Reshaping a minibinder against an HTH AsnC-type domain-containing protein

The binder covers a surface near the C-terminal end of its target, an HTH AsnC-type domain-containing protein. A helix and a strand form most of this surface, with oily side chains lying among charged ones. All structures and binding effects described here come from computation, and none is an experimental finding.

The target: MKLDAYDRKILAALQRDGRLSNVQLAEEIGLSPSPCLRRVRMLEEAGVIRGYQANLDRDEVGLGLTVFVGVRVERHTDEHSEAFHRAVAALPEVISAFLVSGESDFLLQVVVPDLRAYDRFLTGSLLKLPGVSDIRSNFAIHTVKTPGALPLGHLPA

The starting binder, 72 residues long: MRITYTLRDTRLESPGRWRVRIEALLRDDDDPDDVEEVEVYVNMTREQLEEYLAALRRRENFRFGPEVELER

Structure prediction before any mutation:
Amino acid sequence: MKLDAYDRKILAALQRDGRLSNVQLAEEIGLSPSPCLRRVRMLEEAGVIRGYQANLDRDEVGLGLTVFVGVRVERHTDEHSEAFHRAVAALPEVISAFLVSGESDFLLQVVVPDLRAYDRFLTGSLLKLPGVSDIRSNFAIHTVKTPGALPLGHLPA
Amino acid sequence: MRITYTLRDTRLESPGRWRVRIEALLRDDDDPDDVEEVEVYVNMTREQLEEYLAALRRRENFRFGPEVELER
Repeated sequence: MKLDAYDRKILAALQRDGRLSNVQLAEEIGLSPSPCLRRVRMLEEAGVIRGYQANLDRDEVGLGLTVFVGVRVERHTDEHSEAFHRAVAALPEVISAFLVSGESDFLLQVVVPDLRAYDRFLTGSLLKLPGVSDIRSNFAIHTVKTPGALPLGHLPA
Repeated sequence: MRITYTLRDTRLESPGRWRVRIEALLRDDDDPDDVEEVEVYVNMTREQLEEYLAALRRRENFRFGPEVELER
């Protein structure tokens, strides 16, 4: 799907405020409401817009500790690799997980209330994942920037 | 001589016991370009690690004294 300048404006506006009404969105981007709605629906159906969700402040909901976790896994078979992926995907404390280059095989972002909760999560969940041979934990000391809108400047104007 | 500590990573060795890798930068007062980096591994209880993380978050100018045992 090729994105045009209207699509870029729609995406930028919705990343700023996903609760914009279609009338408000159309006014902002310079379309009438009907073609604006069709474009939004097309972006949703194409999977460019994956969905809408509230952004929560971690401290306000009691999740005061963010940990970046390097996991090394001894791989024996492709079935073990798929089992590891499914197990990680099922852990609600893990809010992202990537296969990465470097000394660790996976880099996870884990969010928990405090170090006591993290200690329990390590022993009760992460260390039980199939094939795990090493876990390194890097604690977030300060939040410098929260995850935000994706940059769209590479798209056509 | 001024010493700056940077927390690098941690490993859980057993429940409630953490091996903490810290980098110490030693800076000569008479020659600020003379900097030495030393890696230090410290065994901490969970409570000690909590206190250390809290101090880092407060950006304390003071290092806590000998409350943390250094292993080298």

The target's helix carries L115, R116, Y118, D119, L122 and T123. Its strand runs from D134 to F139 and leads into a loop bearing I141 and H142. Each round mutates the parent, the best binder so far, and is judged against it.

What do E47->D, in the binder's first helix, and R59->G, in the following loop, do to predicted binding? Neither original residue touches the target steadily. Nothing notable happens: computed binding holds steady, and the parent stays. The replacements make no lasting contact either, which probably explains the indifference.

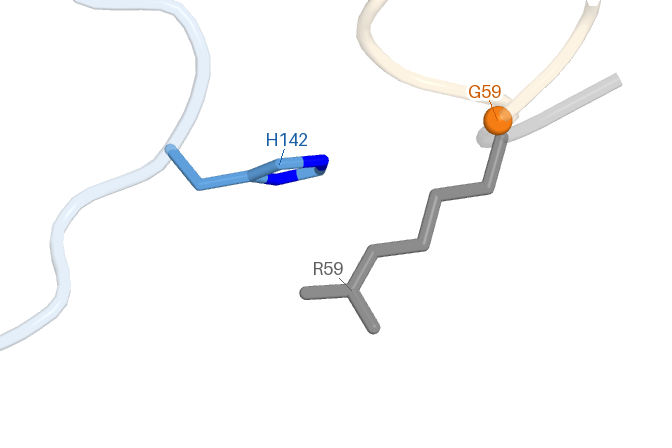
R59->G near target H142, with the old side chain gray, the new one orange and target residues blue. Only one of the repeated predictions is pictured each time, with dashes for its possible hydrogen bonds; a bond that most other predictions lack is treated as absent in the text.

Do E47->D, R57->M and N61->P make the binder stick better in the model? E47 and the loop residue N61 have no regular partner, while R57, in the helix, rests on target I141 and makes a backbone hydrogen bond to H142. Yes, predicted binding improves, and all three mutations enter the parent. M57 keeps the bond but loses the packing, D47 grazes target R116, P61 stays clear, and binder R59 now meets target H142. Proline may stiffen the loop, but no single mutation can take the credit.

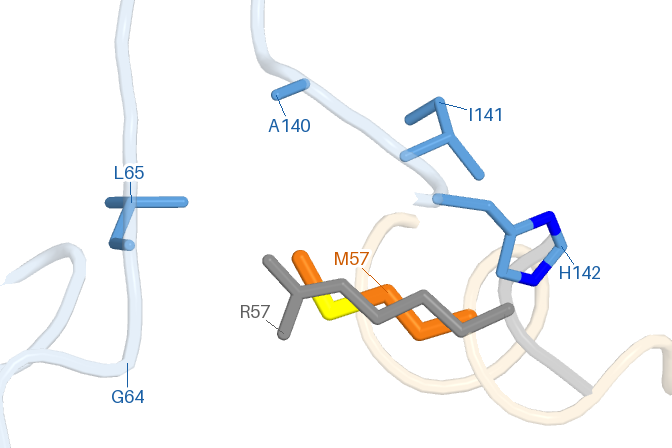
R57->M beside target A140, I141 and H142.

Is modelled binding tighter or looser after D9->Y and G16->D? D9, on the binder's first strand, lies against target R136, and G16, in the next loop, brushes target D119. Far looser, by prediction, and the pair is dropped. The model cannot place this variant reliably, so its contacts are unknown. Losing an acid beside R136 could be costly, as could replacing flexible glycine with an acid beside D119.

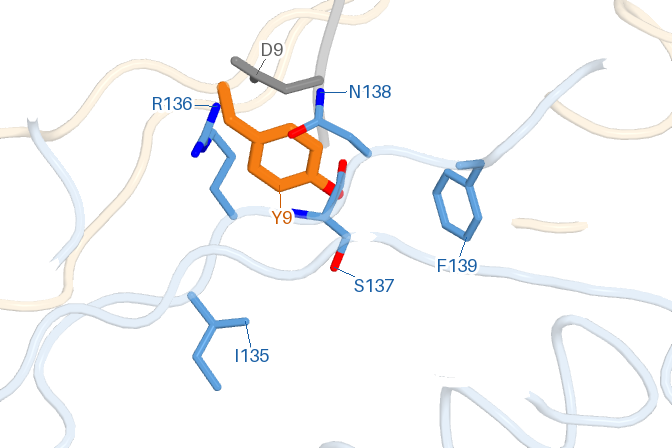
D9->Y near target R136, with the variant laid onto the earlier design's pose.

Does L12->M hurt predicted binding? L12, on the first strand, leans on target L122. No, it is predicted to help, and M12 joins the parent. Methionine keeps L122 and also reaches target D119 and T123. Its longer, unbranched side chain probably follows the face of the target's helix more closely than leucine can.

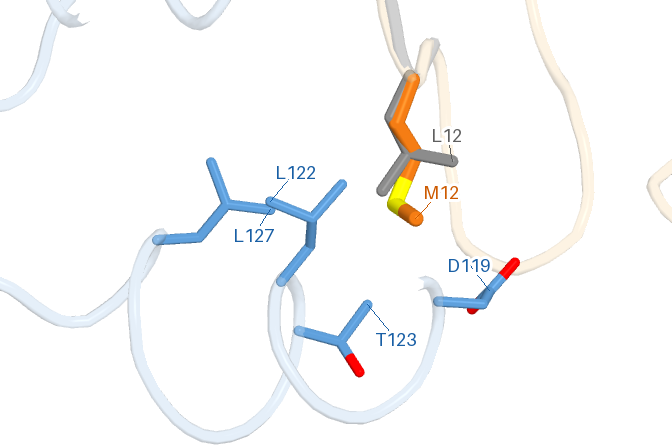
L12->M among target D119, L122, T123 and L127.

Do R46->H, L49->F and R59->M make a better or a worse binder in the model? In the helix, R46 lies against target L115, R116 and D119, forming a salt bridge with D119 but sitting near the like charge of R116. L49 touches target L115 and F139, and the loop's R59 touches H142. A worse binder is predicted, so the parent stands. H46 hydrogen-bonds to R116 but leaves D119, while F49 and M59 keep the old partners. Binder T10 loses a hydrogen bond to target S137, and binder R11 loses touch with R136. Perhaps the bulkier F49 shifts the fit, though its effect is not isolated.

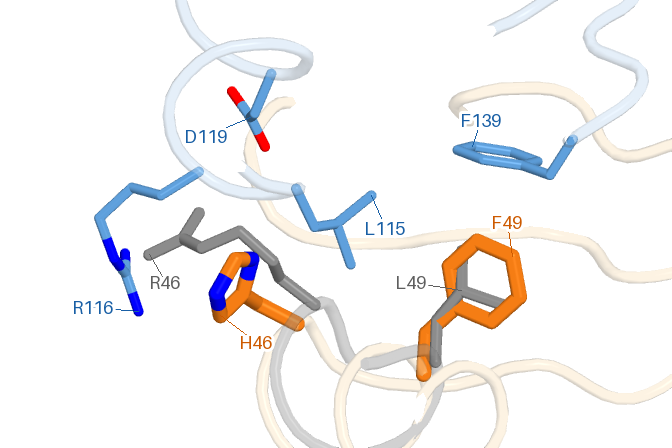
R46->H and L49->F facing target L115, R116, D119 and F139.

What does P15->L do to predicted binding? This loop proline sits against target T123. It weakens computed binding and is discarded. Leucine only skims target D119 and T123, and neighbouring G16 loses its backbone hydrogen bond to D119. Proline's ring probably holds the loop in a shape that offers that bond.

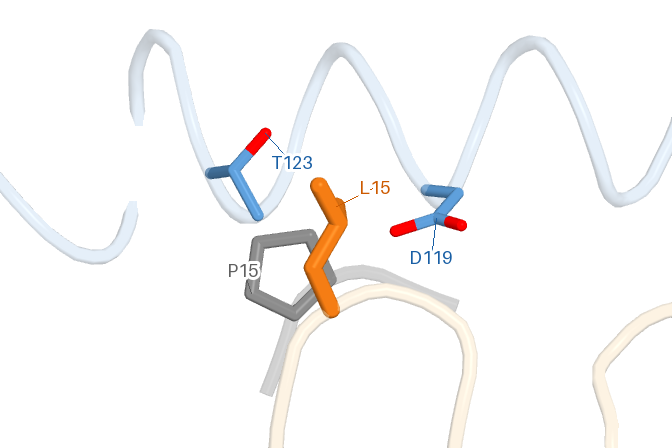
P15->L beside target D119 and T123.

Do T10->I, R46->F and L49->Q improve the modelled grip? T10 pairs backbone to backbone with target S137, makes a further hydrogen bond to that backbone and touches F139. R46 meets target L115, R116 and D119, and L49 meets L115 and F139. No, predicted binding is far worse, with no trustworthy placement, and none is kept. Isoleucine might crowd the paired strands, phenylalanine gives up a salt bridge, and glutamine puts a polar group on an oily patch. Any of these could contribute.

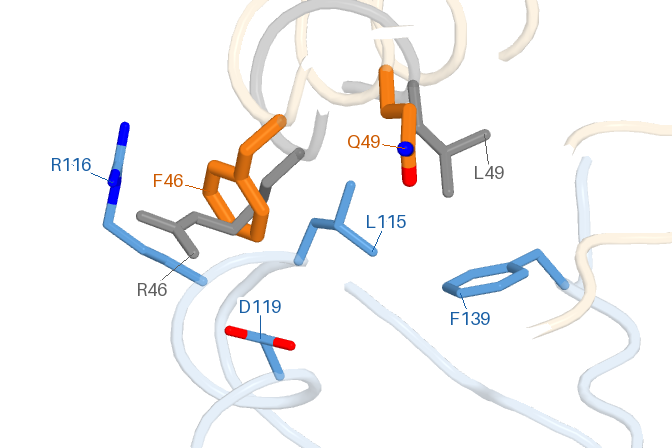
R46->F and L49->Q with target L115, R116, D119 and F139.

Tighter or looser in the model after D9->S and T10->I? These strand neighbours contact target R136 and target S137 and F139, respectively. Much looser, the prediction says, and the parent remains. Again no dependable bound structure emerges. T10->I is common to this round and the previous one, which makes it a suspect, but D9 has also been replaced in two large losses.

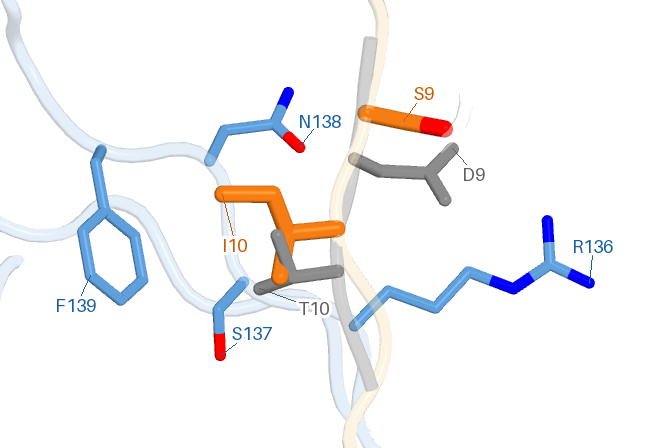
T10->I and D9->S along target R136 to F139.

Do T10->A and R46->V hurt computed binding? T10 holds target S137 and F139, and R46 bridges to target D119 while touching L115 and R116. No, they are predicted to help, and both are carried forward. A10 keeps the backbone pairing and the F139 contact, so threonine's hydroxyl appears dispensable. V46 gives up the salt bridge but still touches all its former partners. Binder D47 now forms a salt bridge with R116, and binder E50 and L53 settle against L115, although binder W18 leaves F139. Removing a long, positive side chain beside R116 may let the helix sit closer, but the two mutations share the result.

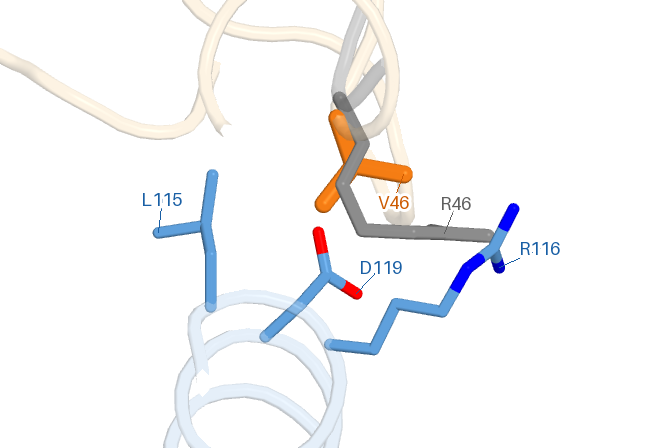
R46->V against target L115, R116 and D119.

Is the binder predicted to be better or worse with L7->V, R11->E and P15->A? On the strand, L7 lightly touches target F139 and I141, while R11 forms a salt bridge with D134 and lies along R136. P15 grazes target D119 and T123. Far worse, in the model, so all are set aside. V7 falls out of contact, and A15 keeps the faint loop contacts. E11 gains a salt bridge with R136 but faces the like charge of D134. Binder D9 loses R136, and binder M57 loses its bond to H142. The charge reversal is a plausible cause, though it is not tested alone.

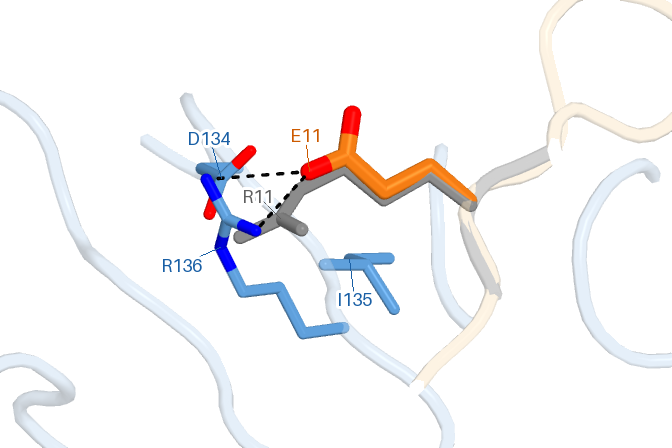
R11->E near target D134, I135 and R136.

What does restoring arginine with M57->R do to modelled binding? In this parent, M57 rests on target I141 and makes a backbone hydrogen bond to H142. Predicted binding holds steady, and methionine stays. Arginine keeps the I141 packing and hydrogen-bonds to the backbone of target G64, A140 and I141, in place of the H142 bond. The new bonds may only repay the cost of taking a charged group out of water.

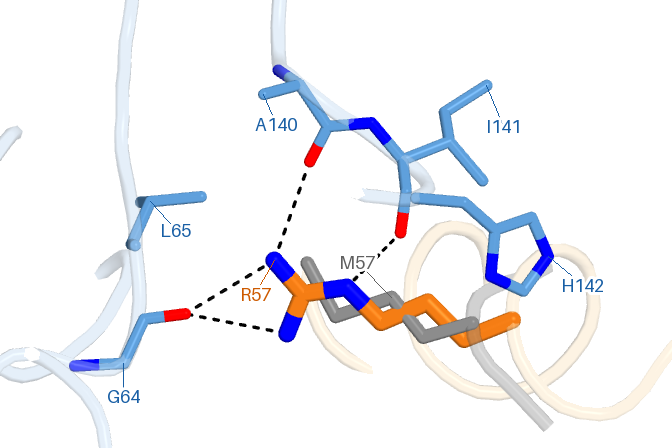
M57->R among target G64, A140, I141 and H142.

Does M57->R together with F62->Y make the binder stick better in the model? M57 contacts target I141 and H142, while the loop's F62 has no steady partner. No, predicted binding stays roughly where it was, and so does the parent. R57 makes the same backbone bonds, Y62 finds no partner, and binder L53 slips off target L115. The added hydroxyl seems to have nothing on the target to work with.

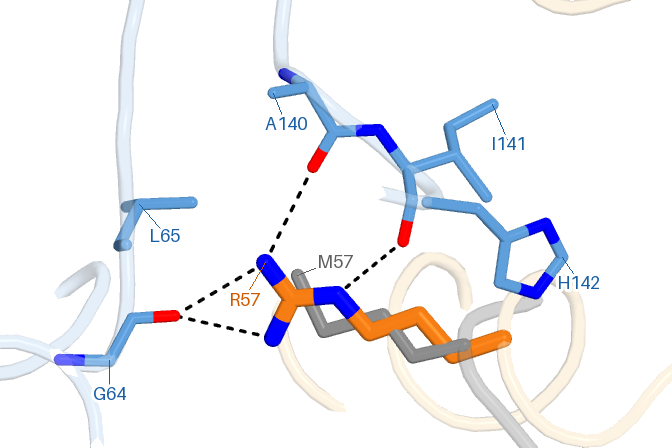
M57->R, here from the double mutant, beside target G64, A140 and I141.

Is computed binding tighter or looser after D9->H, L56->K and R59->H? The strand's D9 touches target R136, the helix's L56 touches I141, and the loop's R59 touches H142. Looser, by prediction, and they are rejected. All keep their partners, and H59 adds a hydrogen bond to H142, but binder M57 loses its own. Chemistry may matter more than contact here: histidine lacks aspartate's attraction to R136, and lysine brings a charge to oily I141.

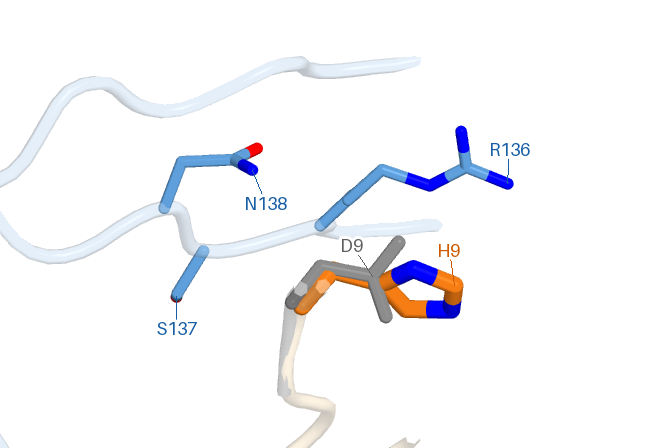
D9->H beside target R136, S137 and N138.

Does V46->S hurt binding in the model? This helix valine nestles against target L115, R116 and D119. Yes, predicted binding suffers, and valine is retained. Serine hydrogen-bonds to D119 but loses the packing. Binder W18 also loses its hydrogen bond to D119, and binder L53 leaves L115. The position apparently gains more from a compact nonpolar group than from a small polar one.

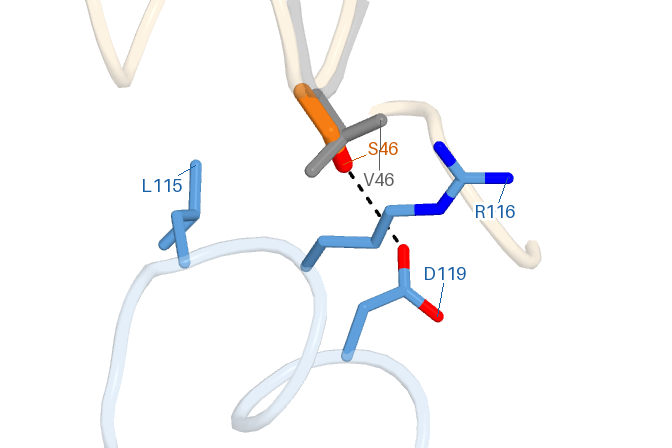
V46->S facing target L115, R116 and D119.

Does L53->I give a better or a worse binder in the model? L53, in the helix, lies on target L115 and F139. Neither: predicted binding is comparable, and leucine stays. Isoleucine touches the same residues, suggesting that this spot accepts either branching of an oily side chain.

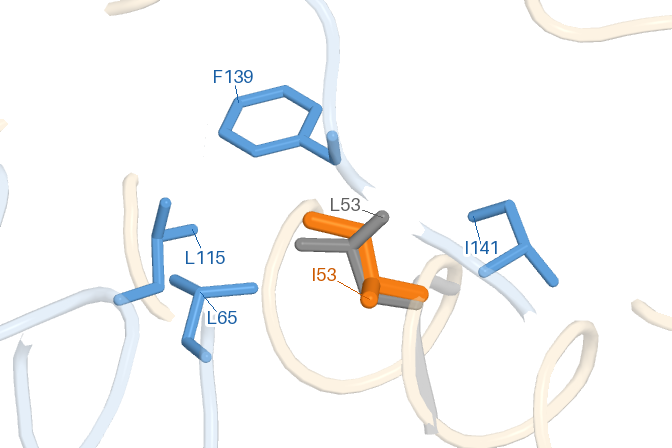
L53->I among target L65, L115, F139 and I141.

What does V68->L do to computed binding? V68 sits in a loop near the binder's end, without steady target contact. Nothing notable is predicted, and the parent is unchanged. Leucine also stays off the target, so its extra carbon probably has nothing there to cover.

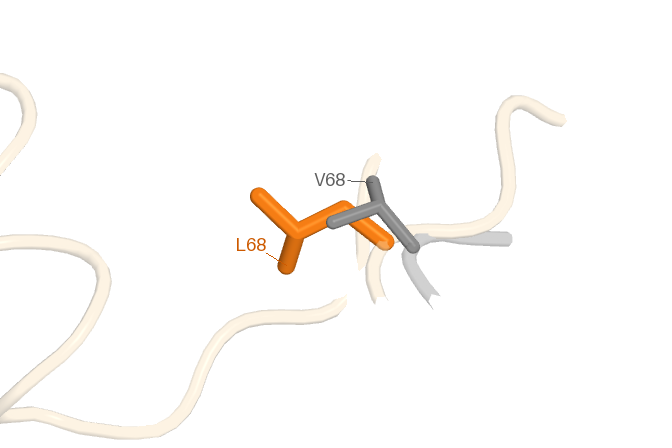
V68->L, with no target residue close enough to draw.

Does Q48->E help the modelled binder stick? Q48 belongs to the contacting helix but has no regular target partner. No, predicted binding remains about level, and glutamine stays. Glutamate finds no partner either, so the new charge presumably faces water.

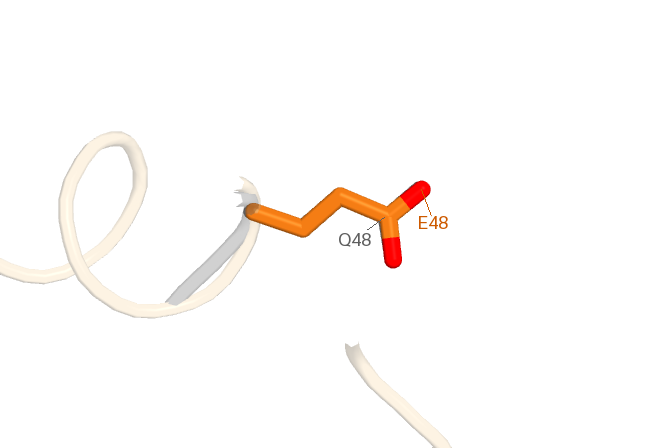
Q48->E, with no target residue within drawing range.

Tighter or looser in the model after D28->E and M57->R? The loop's D28 is out of contact, while M57 meets target I141 and H142. Neither, really: predicted binding is similar, and the parent holds. E28 remains out of contact, R57 again bonds to the backbone of target G64, A140 and I141, and binder R59 loses H142. Once more, arginine and methionine look interchangeable here.

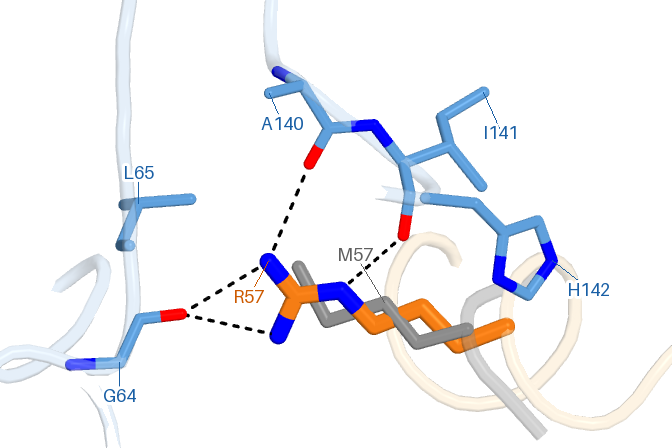
M57->R, from the variant also carrying D28->E, near target G64, A140 and I141.

The best design overall carries T10->A, L12->M, R46->V, E47->D, R57->M and N61->P. It is predicted to bind far better than the starting binder, and the model is confident of its interface.

Its sequence: MRITYTLRDARMESPGRWRVRIEALLRDDDDPDDVEEVEVYVNMTVDQLEEYLAALMRREPFRFGPEVELER

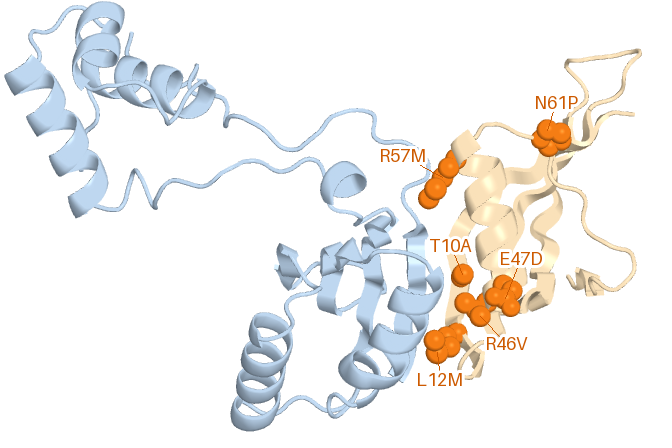
The whole final complex, with the target pale blue, the binder pale orange and side chains that differ from the start as orange spheres.

So what does this target want? Along its strand, the predictions favor backbone pairing with S137 from a small residue at binder position 10, flanked by D9 near target R136 and R11 bridging to target D134. Against its helix, they favor a flexible nonpolar M12, an aromatic W18 on target Y118 and L122, and the P15 and G16 loop that bonds to target D119. From the binder's helix, they favor compact, nonpolar V46, acidic D47 opposite target R116, and aliphatic residues at 49, 53 and 56 covering target L115, F139 and I141. Binder position 57 takes methionine or arginine.

The predictions argue against leucine at binder position 15 and serine at 46. Less certainly, since these changes came in groups, they discourage losing the acid at 9, isoleucine at 10, acids at 11 or 16, rings at 46 or 49, and polar residues at 49 or 56. Conservative swaps away from the interface offer no predicted gain.